Researcher: The target is a MafI family immunity protein from Escherichia, possibly just one domain of it: MMTTATGIELKEFGENFHDRLSEDELNYALSYIDFGEEPLAFEILCDYICENDLVITKSEYEHLCSF

The starting binder is a nanobody: QVQLVESGGGVVQPGRSLRLSCAASGSVSSIIIMGWYRQAPGKQRELVASIIISTGATNYADSVKGRFTISRDNSKNTMYLQMNSLKPEDTAVYYCYAHIFELDDSGEVKPRIYWGQGTQVTVSS

In silico complex, binder last:
């Protein structure tokens, strides 16, 4: 078990995207949290947000900047 | 708009070192992640290293771990890639990139990826 408080928060943040990213994309990105690779999970999530041209809310942006 | 300018590439012998720089200008406060990709002729572009601006946390490709180090000088908005123990397999054009999320006047945040022009690194005898 390698999940941290930051990892828990990143998983919760990522779960807000289940209707904007495919289940496969989201599961792949967030799976790295379970292996203690939160920075990689964060990078992949940002990659997917950009690749899918997703618009995010100001609140989501502020949360994203806090990691 | 953000502009990224790479420098520091060149031709070196195997086992030597190079240091790449990436200077960012423009709306740099919106940058979330900076890093380096590389692309060798006939191959797909691959991530080399990246750094999360807020925390300084880093990611590295397995092929460069222990040999390359990414760092950033916050006062100059410049990112560096220290490349040690270079191998012929490291030969590629190296591209600086940045993930940006820009807040518009309507309150929506839009993703952007900016890329530099690339700098050639050649490792050969």
């Amino acid at each position: 078990m390698m999940t941290t408080a930051t990892g828990i928060e990143l998983k919760e943040f990522g779960e807000n995207f289940h209707d904007r990213l495919s289940e496969d994309e989201l599961n792949y990105a967030l799976s790295y949290i379970d292996f203690g690779e939160e920075p990689l999970a964060f990078e992949i999530l940002c990659d997917y947000i950009c690749e899918n041209d997703l618009v995010i809310t100001k609140s989501e942006y502020e949360h994203l900047c806090s990691f | 708009q953000v502009q990224l300018v790479e420098s520091g590439g060149g031709v070196v012998q195997p086992g030597r070192s190079l240091r790449l720089s990436c200077a960012a200008s423009g709306s740099v406060s919106s940058i979330i992640i900076m890093g380096w990709y590389r692309q060798a002729p006939g191959k797909q572009r691959e991530l080399v290293a990246s750094i999360i601006i807020s925390t300084g946390a880093t990611n590295y490709a397995d092929s460069v771990k222990g040999r390359f180090t990414i760092s950033r000088d916050n006062s100059k908005n410049t990112m560096y890639l220290q490349m040690n123990s270079l191998k012929p397999e490291d030969t590629a054009v190296y591209y600086c990139y940045a993930h940006i999320f820009e807040l518009d006047d309507s309150g929506e945040v839009k993703p952007r990826i900016y890329w530099g022009q690339g700098t050639q690194v050649t490792v050969s005898s």

How does it sit?

Modeller: Every structure here, and every gain, loss or tie, is computed rather than measured. Numbering is sequential along each chain, not by an antibody scheme. The binder's CDR1 and CDR2 loops cover a target helix around P39 and F42. Binder S50 and Y97 hydrogen-bond to target E43, and binder H99 to target D47. CDR3 extends across a hydrophobic patch around target I49, I56 and Y61. This design is our first reference.

Researcher: The first step changes L to S at position 103 and G to S at position 107. In CDR3, L103 rests against target K58, which G107 only grazes. Is the effect on affinity enhancing, neutral or detrimental?

Modeller: Neutral, as predicted, so the reference stays. S103 scarcely reaches target K58, while binder S106 and S107 gain backbone hydrogen bonds to it. Gains and losses may cancel.

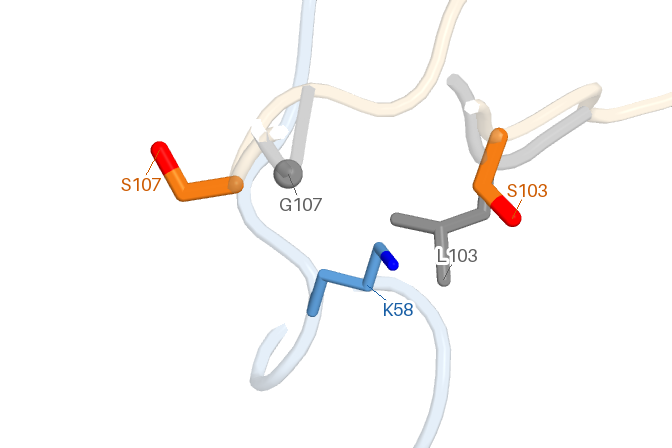
L to S at position 103 and G to S at position 107 beside target K58, with old side chains gray, new ones orange and target residues blue. The close-ups each come from a single predicted structure, whose polar contacts are dashed; the text follows the consensus of the predictions, so the two can differ.

Researcher: Take R to K at position 112, where the arginine just brushes target C50. Is binding increased, decreased or unchanged?

Modeller: About unchanged in the prediction, and the substitution is not kept. Lysine also just brushes C50, and binder K110 picks up target V55. Preserving the charge at a marginal contact probably disturbs little.

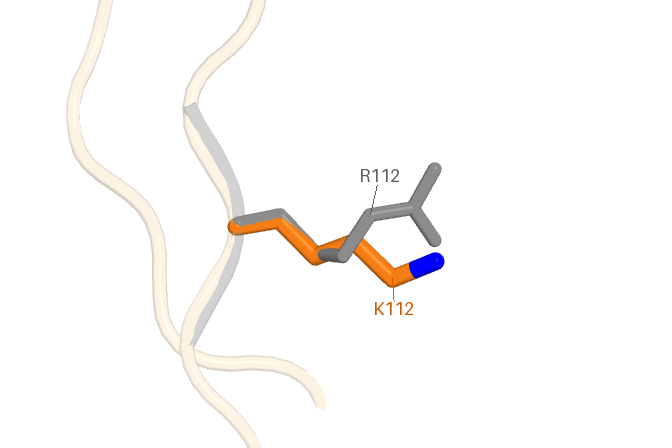
R to K at position 112, with no target residue near enough to draw.

Researcher: Now I to M at position 32 and F to V at position 101. I32 touches target F42 and C65, while F101 lies against target C46, I49, I56, Y61 and L64. Is binding enhanced?

Modeller: No, predicted binding is diminished. There is no reliable pose to read contacts from. Valine may be too short to fill the ring's place, though the methionine could also contribute.

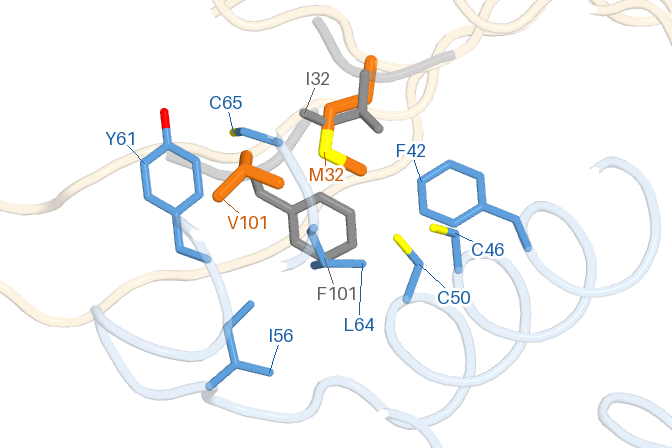
I to M at position 32 and F to V at position 101, with target F42, I56, Y61 and their neighbours.

Researcher: Characterise Y to A at position 97 with R to K at position 112. Y97 hydrogen-bonds to target E43, and R112 grazes target C50.

Modeller: Unfavourable: modelled binding suffers, and the placement is uncertain. Since the lysine alone is neutral, the alanine is the likely cause, as its side chain cannot bond to the glutamate.

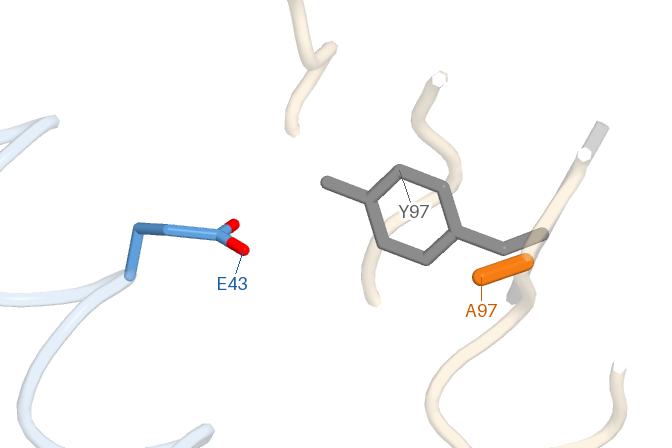
Y to A at position 97, with target E43.

Researcher: Consider F to H at position 101 and V to T at position 109. F101 occupies the hydrophobic patch. V109 touches target I56 and Y61, and its backbone hydrogen-bonds to that of I56. Does the pair weaken binding?

Modeller: Yes, it is predicted to, greatly. No dependable pose emerges. Both substitutions roughly preserve shape while adding polarity, which this patch may tolerate poorly, but their effects cannot be separated.

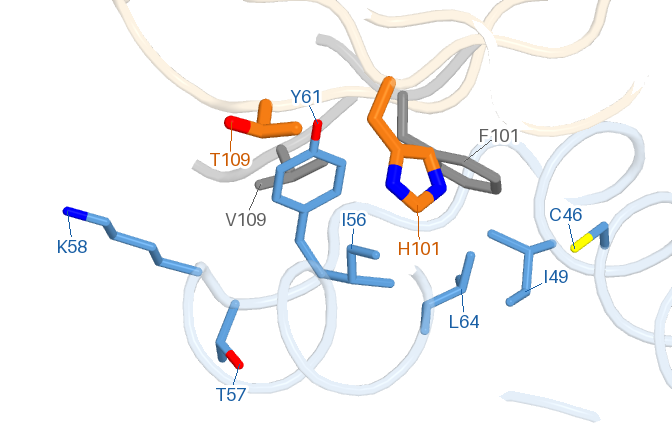
F to H at position 101 and V to T at position 109, overlaid on the reference pose near target I49, I56, Y61 and L64.

Researcher: What does I to K at position 33 do to binding strength? This CDR1 isoleucine sits against target F42, E43 and C46.

Modeller: Computed binding strength decreases sharply, leaving the contacts unresolved. Although target E43 offers an opposite charge, lysine may be too long for this spot, or its charge too costly to bury beside target F42.

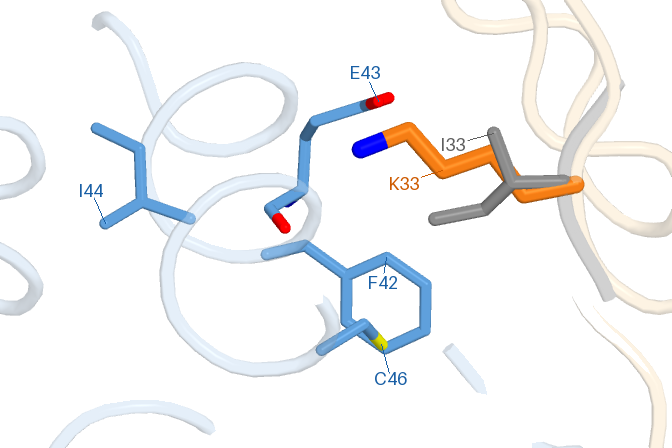
I to K at position 33, overlaid on the reference pose with target F42, E43, I44 and C46.

Researcher: Next is Y to V at position 97, replacing the tyrosine that bonds to target E43. Enhancing, neutral or detrimental?

Modeller: Detrimental to predicted affinity, with no trustworthy pose. This single substitution shows that the position matters. Like alanine, valine lacks both the reach and the hydroxyl that probably suit tyrosine to the glutamate.

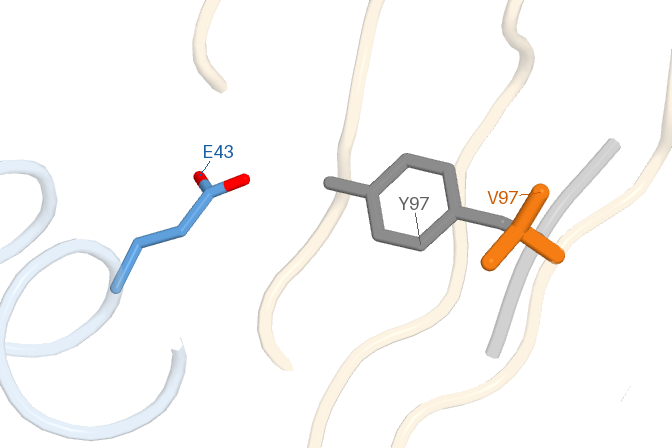
Y to V at position 97, with target E43.

Researcher: This step changes S to E at position 50 and Y to D at position 97. Both original hydroxyls bond to target E43. Is binding increased, decreased or unchanged?

Modeller: Greatly decreased in the prediction, and the binder cannot be placed with confidence. Two hydrogen-bond donors become acids, which would plausibly repel the target's glutamate.

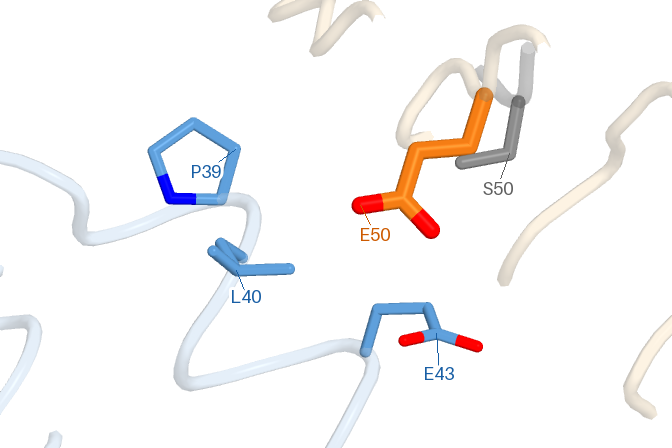
S to E at position 50, with target P39, L40 and E43.

Researcher: Is binding enhanced by V to H at position 109? The valine contacts target I56 and Y61 and pairs with the I56 backbone.

Modeller: Yes, predicted binding is enhanced, and this becomes the reference. H109 keeps the same backbone bond and packing partners. Elsewhere, binder H99 loses its packing against target C50, and binder F101 against target C46. These contacts do not explain the gain, though a flat ring might fit better beside target Y61.

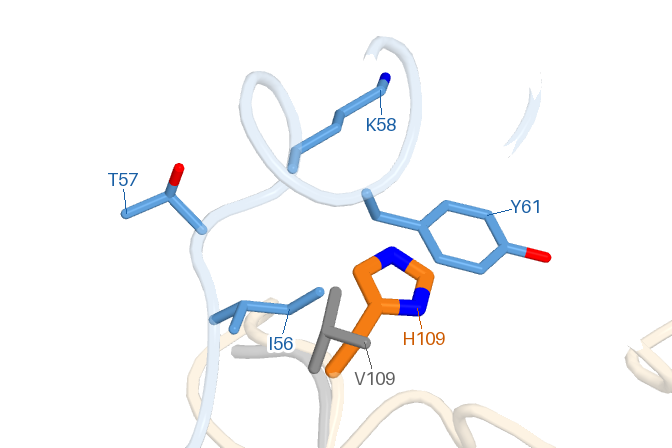
V to H at position 109, with target I56, T57, K58 and Y61.

Researcher: Characterise Y to N at position 97 with H to L at position 109. Y97 bonds to target E43, while H109 lies against target I56 and Y61.

Modeller: Very unfavourable: modelled binding suffers badly, with no clear pose. Asparagine can donate a hydrogen bond but may fall short of the glutamate. The leucine could share responsibility.

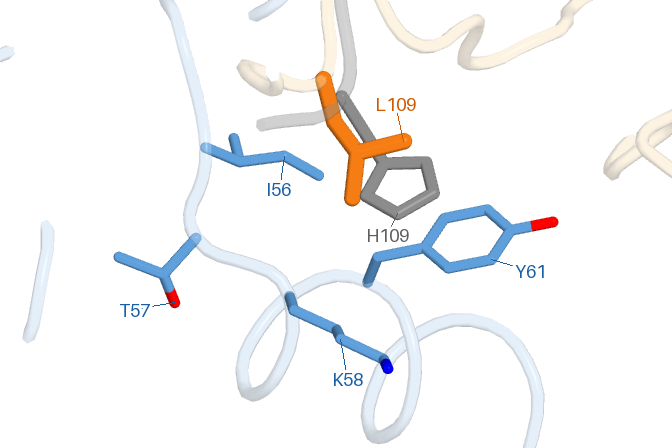
H to L at position 109, with target I56, T57, K58 and Y61.

Researcher: Now T to V at position 55 and F to K at position 101. In this reference, T55 of CDR2 touches target F67, and F101 meets target I49, I56, Y61 and L64. Does this weaken binding?

Modeller: Yes, severely, according to the prediction. The new contacts are unknown. Putting a charge into the hydrophobic patch seems the likelier problem, but the valine is not tested separately.

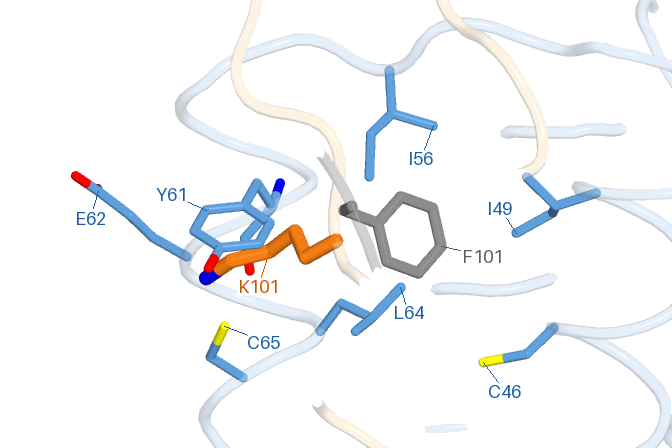
F to K at position 101, overlaid on the reference pose near target I49, I56, Y61 and L64.

Researcher: What is the impact of F to G at position 101 with G to D at position 107? F101 covers that same patch, and G107 lightly touches target K58.

Modeller: Expected binding strength falls steeply, and the pose is unsettled. Glycine would leave the patch uncovered, which any attraction between the aspartate and target K58 may fail to offset. The aspartate might also restrict the loop's shape.

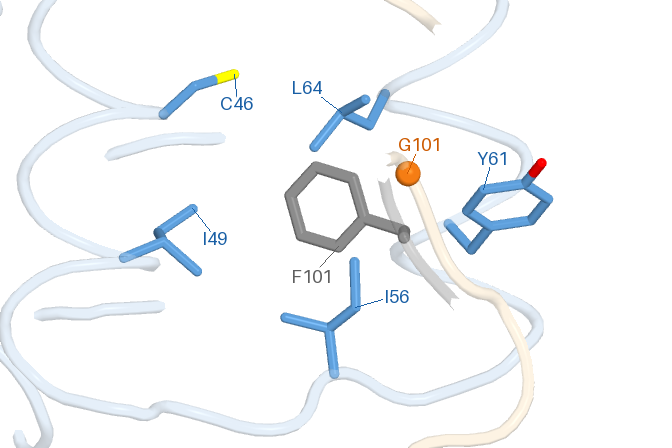
F to G at position 101, overlaid on the reference pose with target C46, I49, I56, Y61 and L64.

Researcher: Take H to N at position 99 with R to K at position 112. H99 rests on target C46 and D47 and hydrogen-bonds to the latter, while R112 grazes target C50. Enhancing, neutral or detrimental?

Modeller: Strongly detrimental to computed affinity, with no reliable placement. The lysine is neutral in the starting design, which points to the asparagine. It probably cannot reproduce the ring's combination of packing and hydrogen bonding.

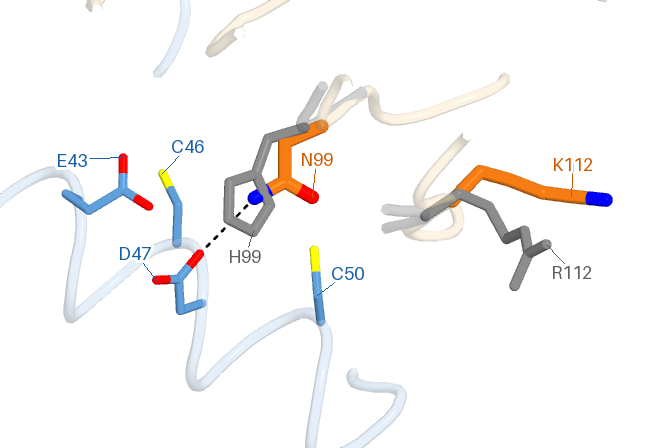
H to N at position 99 and R to K at position 112, with target E43, C46, D47 and C50.

Researcher: Next come S to Y at position 50 and R to M at position 112. S50 bonds to target E43, and R112 hardly reaches target C50. Is binding increased, decreased or unchanged?

Modeller: Predicted binding is much decreased, and the contacts cannot be assigned. Tyrosine retains a hydroxyl but may crowd a space suited to serine. Losing a positive charge near an acidic surface could also matter.

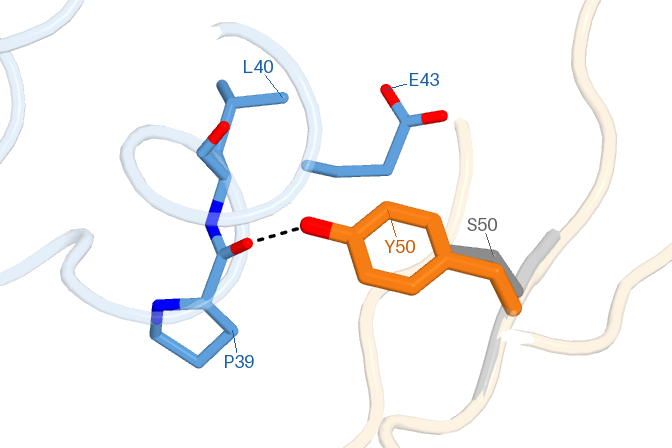
S to Y at position 50, with target P39, L40 and E43.

Researcher: Is binding enhanced by I to T at position 33 with S to T at position 50? I33 touches target F42, E43 and C46, and S50 bonds to that same E43.

Modeller: No, modelled binding is greatly diminished, without a convincing pose. The extra methyl at position 50 might crowd the glutamate, or position 33 might lose useful packing. This step cannot distinguish the two.

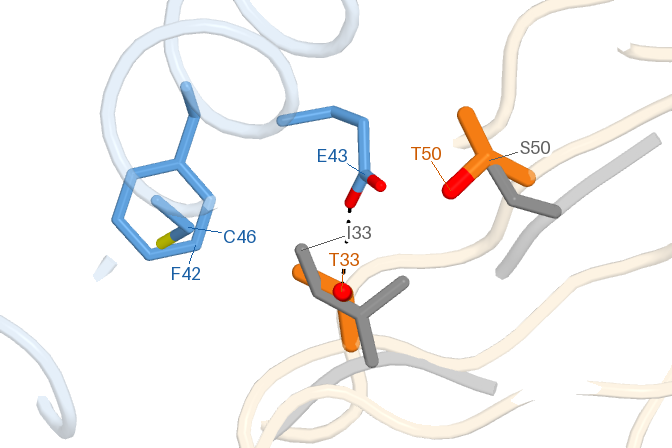
I to T at position 33 and S to T at position 50, with target F42, E43 and C46.

Researcher: Characterise I to T at position 33 with I to K at position 113. I33 meets target F42, E43 and C46, and I113 leans on target C50.

Modeller: Highly favourable: predicted binding improves greatly, and both substitutions enter the reference. T33 still touches target F42 and now hydrogen-bonds to target E43, while K113 forms a salt bridge with target D47. Around E43, binder H99 gains a hydrogen bond, Y97 adds packing, and S50 trades its bond for packing.

Better partners for both acids probably explain the gain, though neither substitution is isolated. Since T33 fits here, the previous step's loss may stem from T50 or from lacking K113.

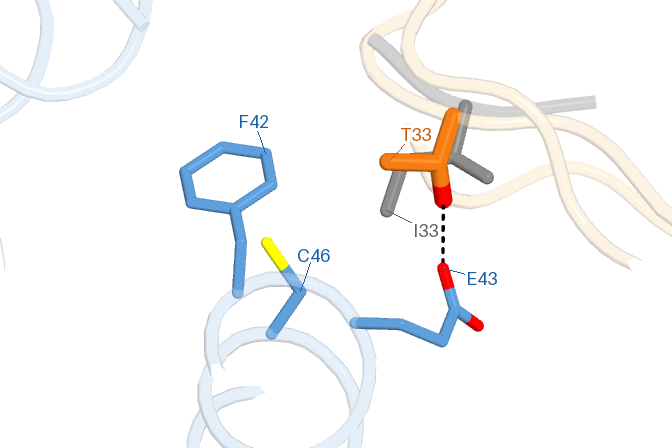
I to T at position 33, with target F42, E43 and C46.

Researcher: Now T to S at position 55 and E to G at position 108. T55 currently hydrogen-bonds to the backbone of target F67, and E108 rests against target V55. Does this weaken binding?

Modeller: No, it is predicted to strengthen it, and both are kept. S55 retains the bond, and neighbouring binder S54 gains one to the backbone of target C65. G108 only skims target V55 and I56. A smaller serine may let CDR2 settle, and removing an acid may ease repulsion from this acidic target, but either could be responsible.

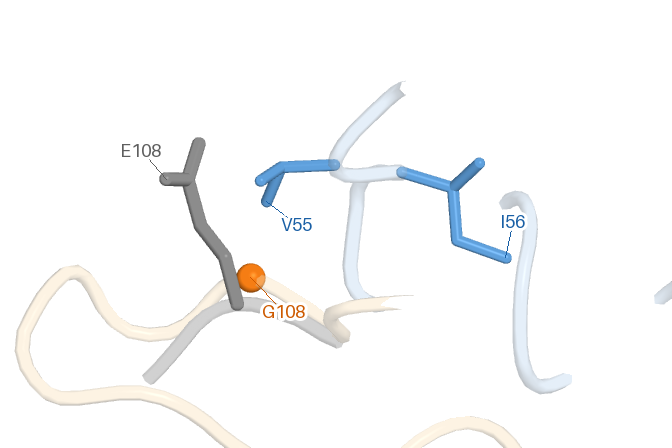
E to G at position 108, with target V55 and I56.

Researcher: Which design comes out best overall?

Modeller: That one, with a confidently modelled interface and far better predicted binding than the start. It carries T33, S55, G108, H109 and K113: QVQLVESGGGVVQPGRSLRLSCAASGSVSSIITMGWYRQAPGKQRELVASIIISSGATNYADSVKGRFTISRDNSKNTMYLQMNSLKPEDTAVYYCYAHIFELDDSGGHKPRKYWGQGTQVTVSS

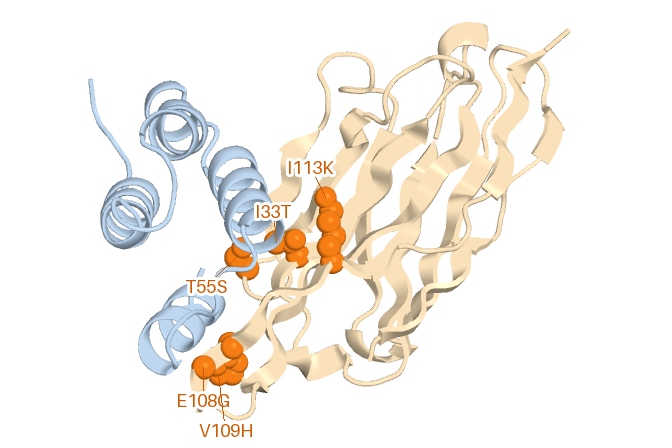
The whole final complex, with the target pale blue, the binder pale orange and side chains that differ from the start as orange spheres.

Researcher: What does this target want from a binder?

Modeller: The predictions favour hydrogen-bond donors and a well-placed positive charge around the target's acids: binder T33, Y97 and H99 for target E43, and binder H99 and K113 for target D47. They favour a large nonpolar ring at binder position 101 against target I49, I56, Y61 and L64, with histidine preferred to valine at 109, where the backbones pair. Serines at binder positions 54 and 55 suit the backbone at the target's end.

They disfavour lysine at binder position 33 and shorter side chains at 97. Paired substitutions also argue, less directly, against acids facing target E43, anything larger than serine at binder position 50, asparagine at 99, and small or polar residues at 101.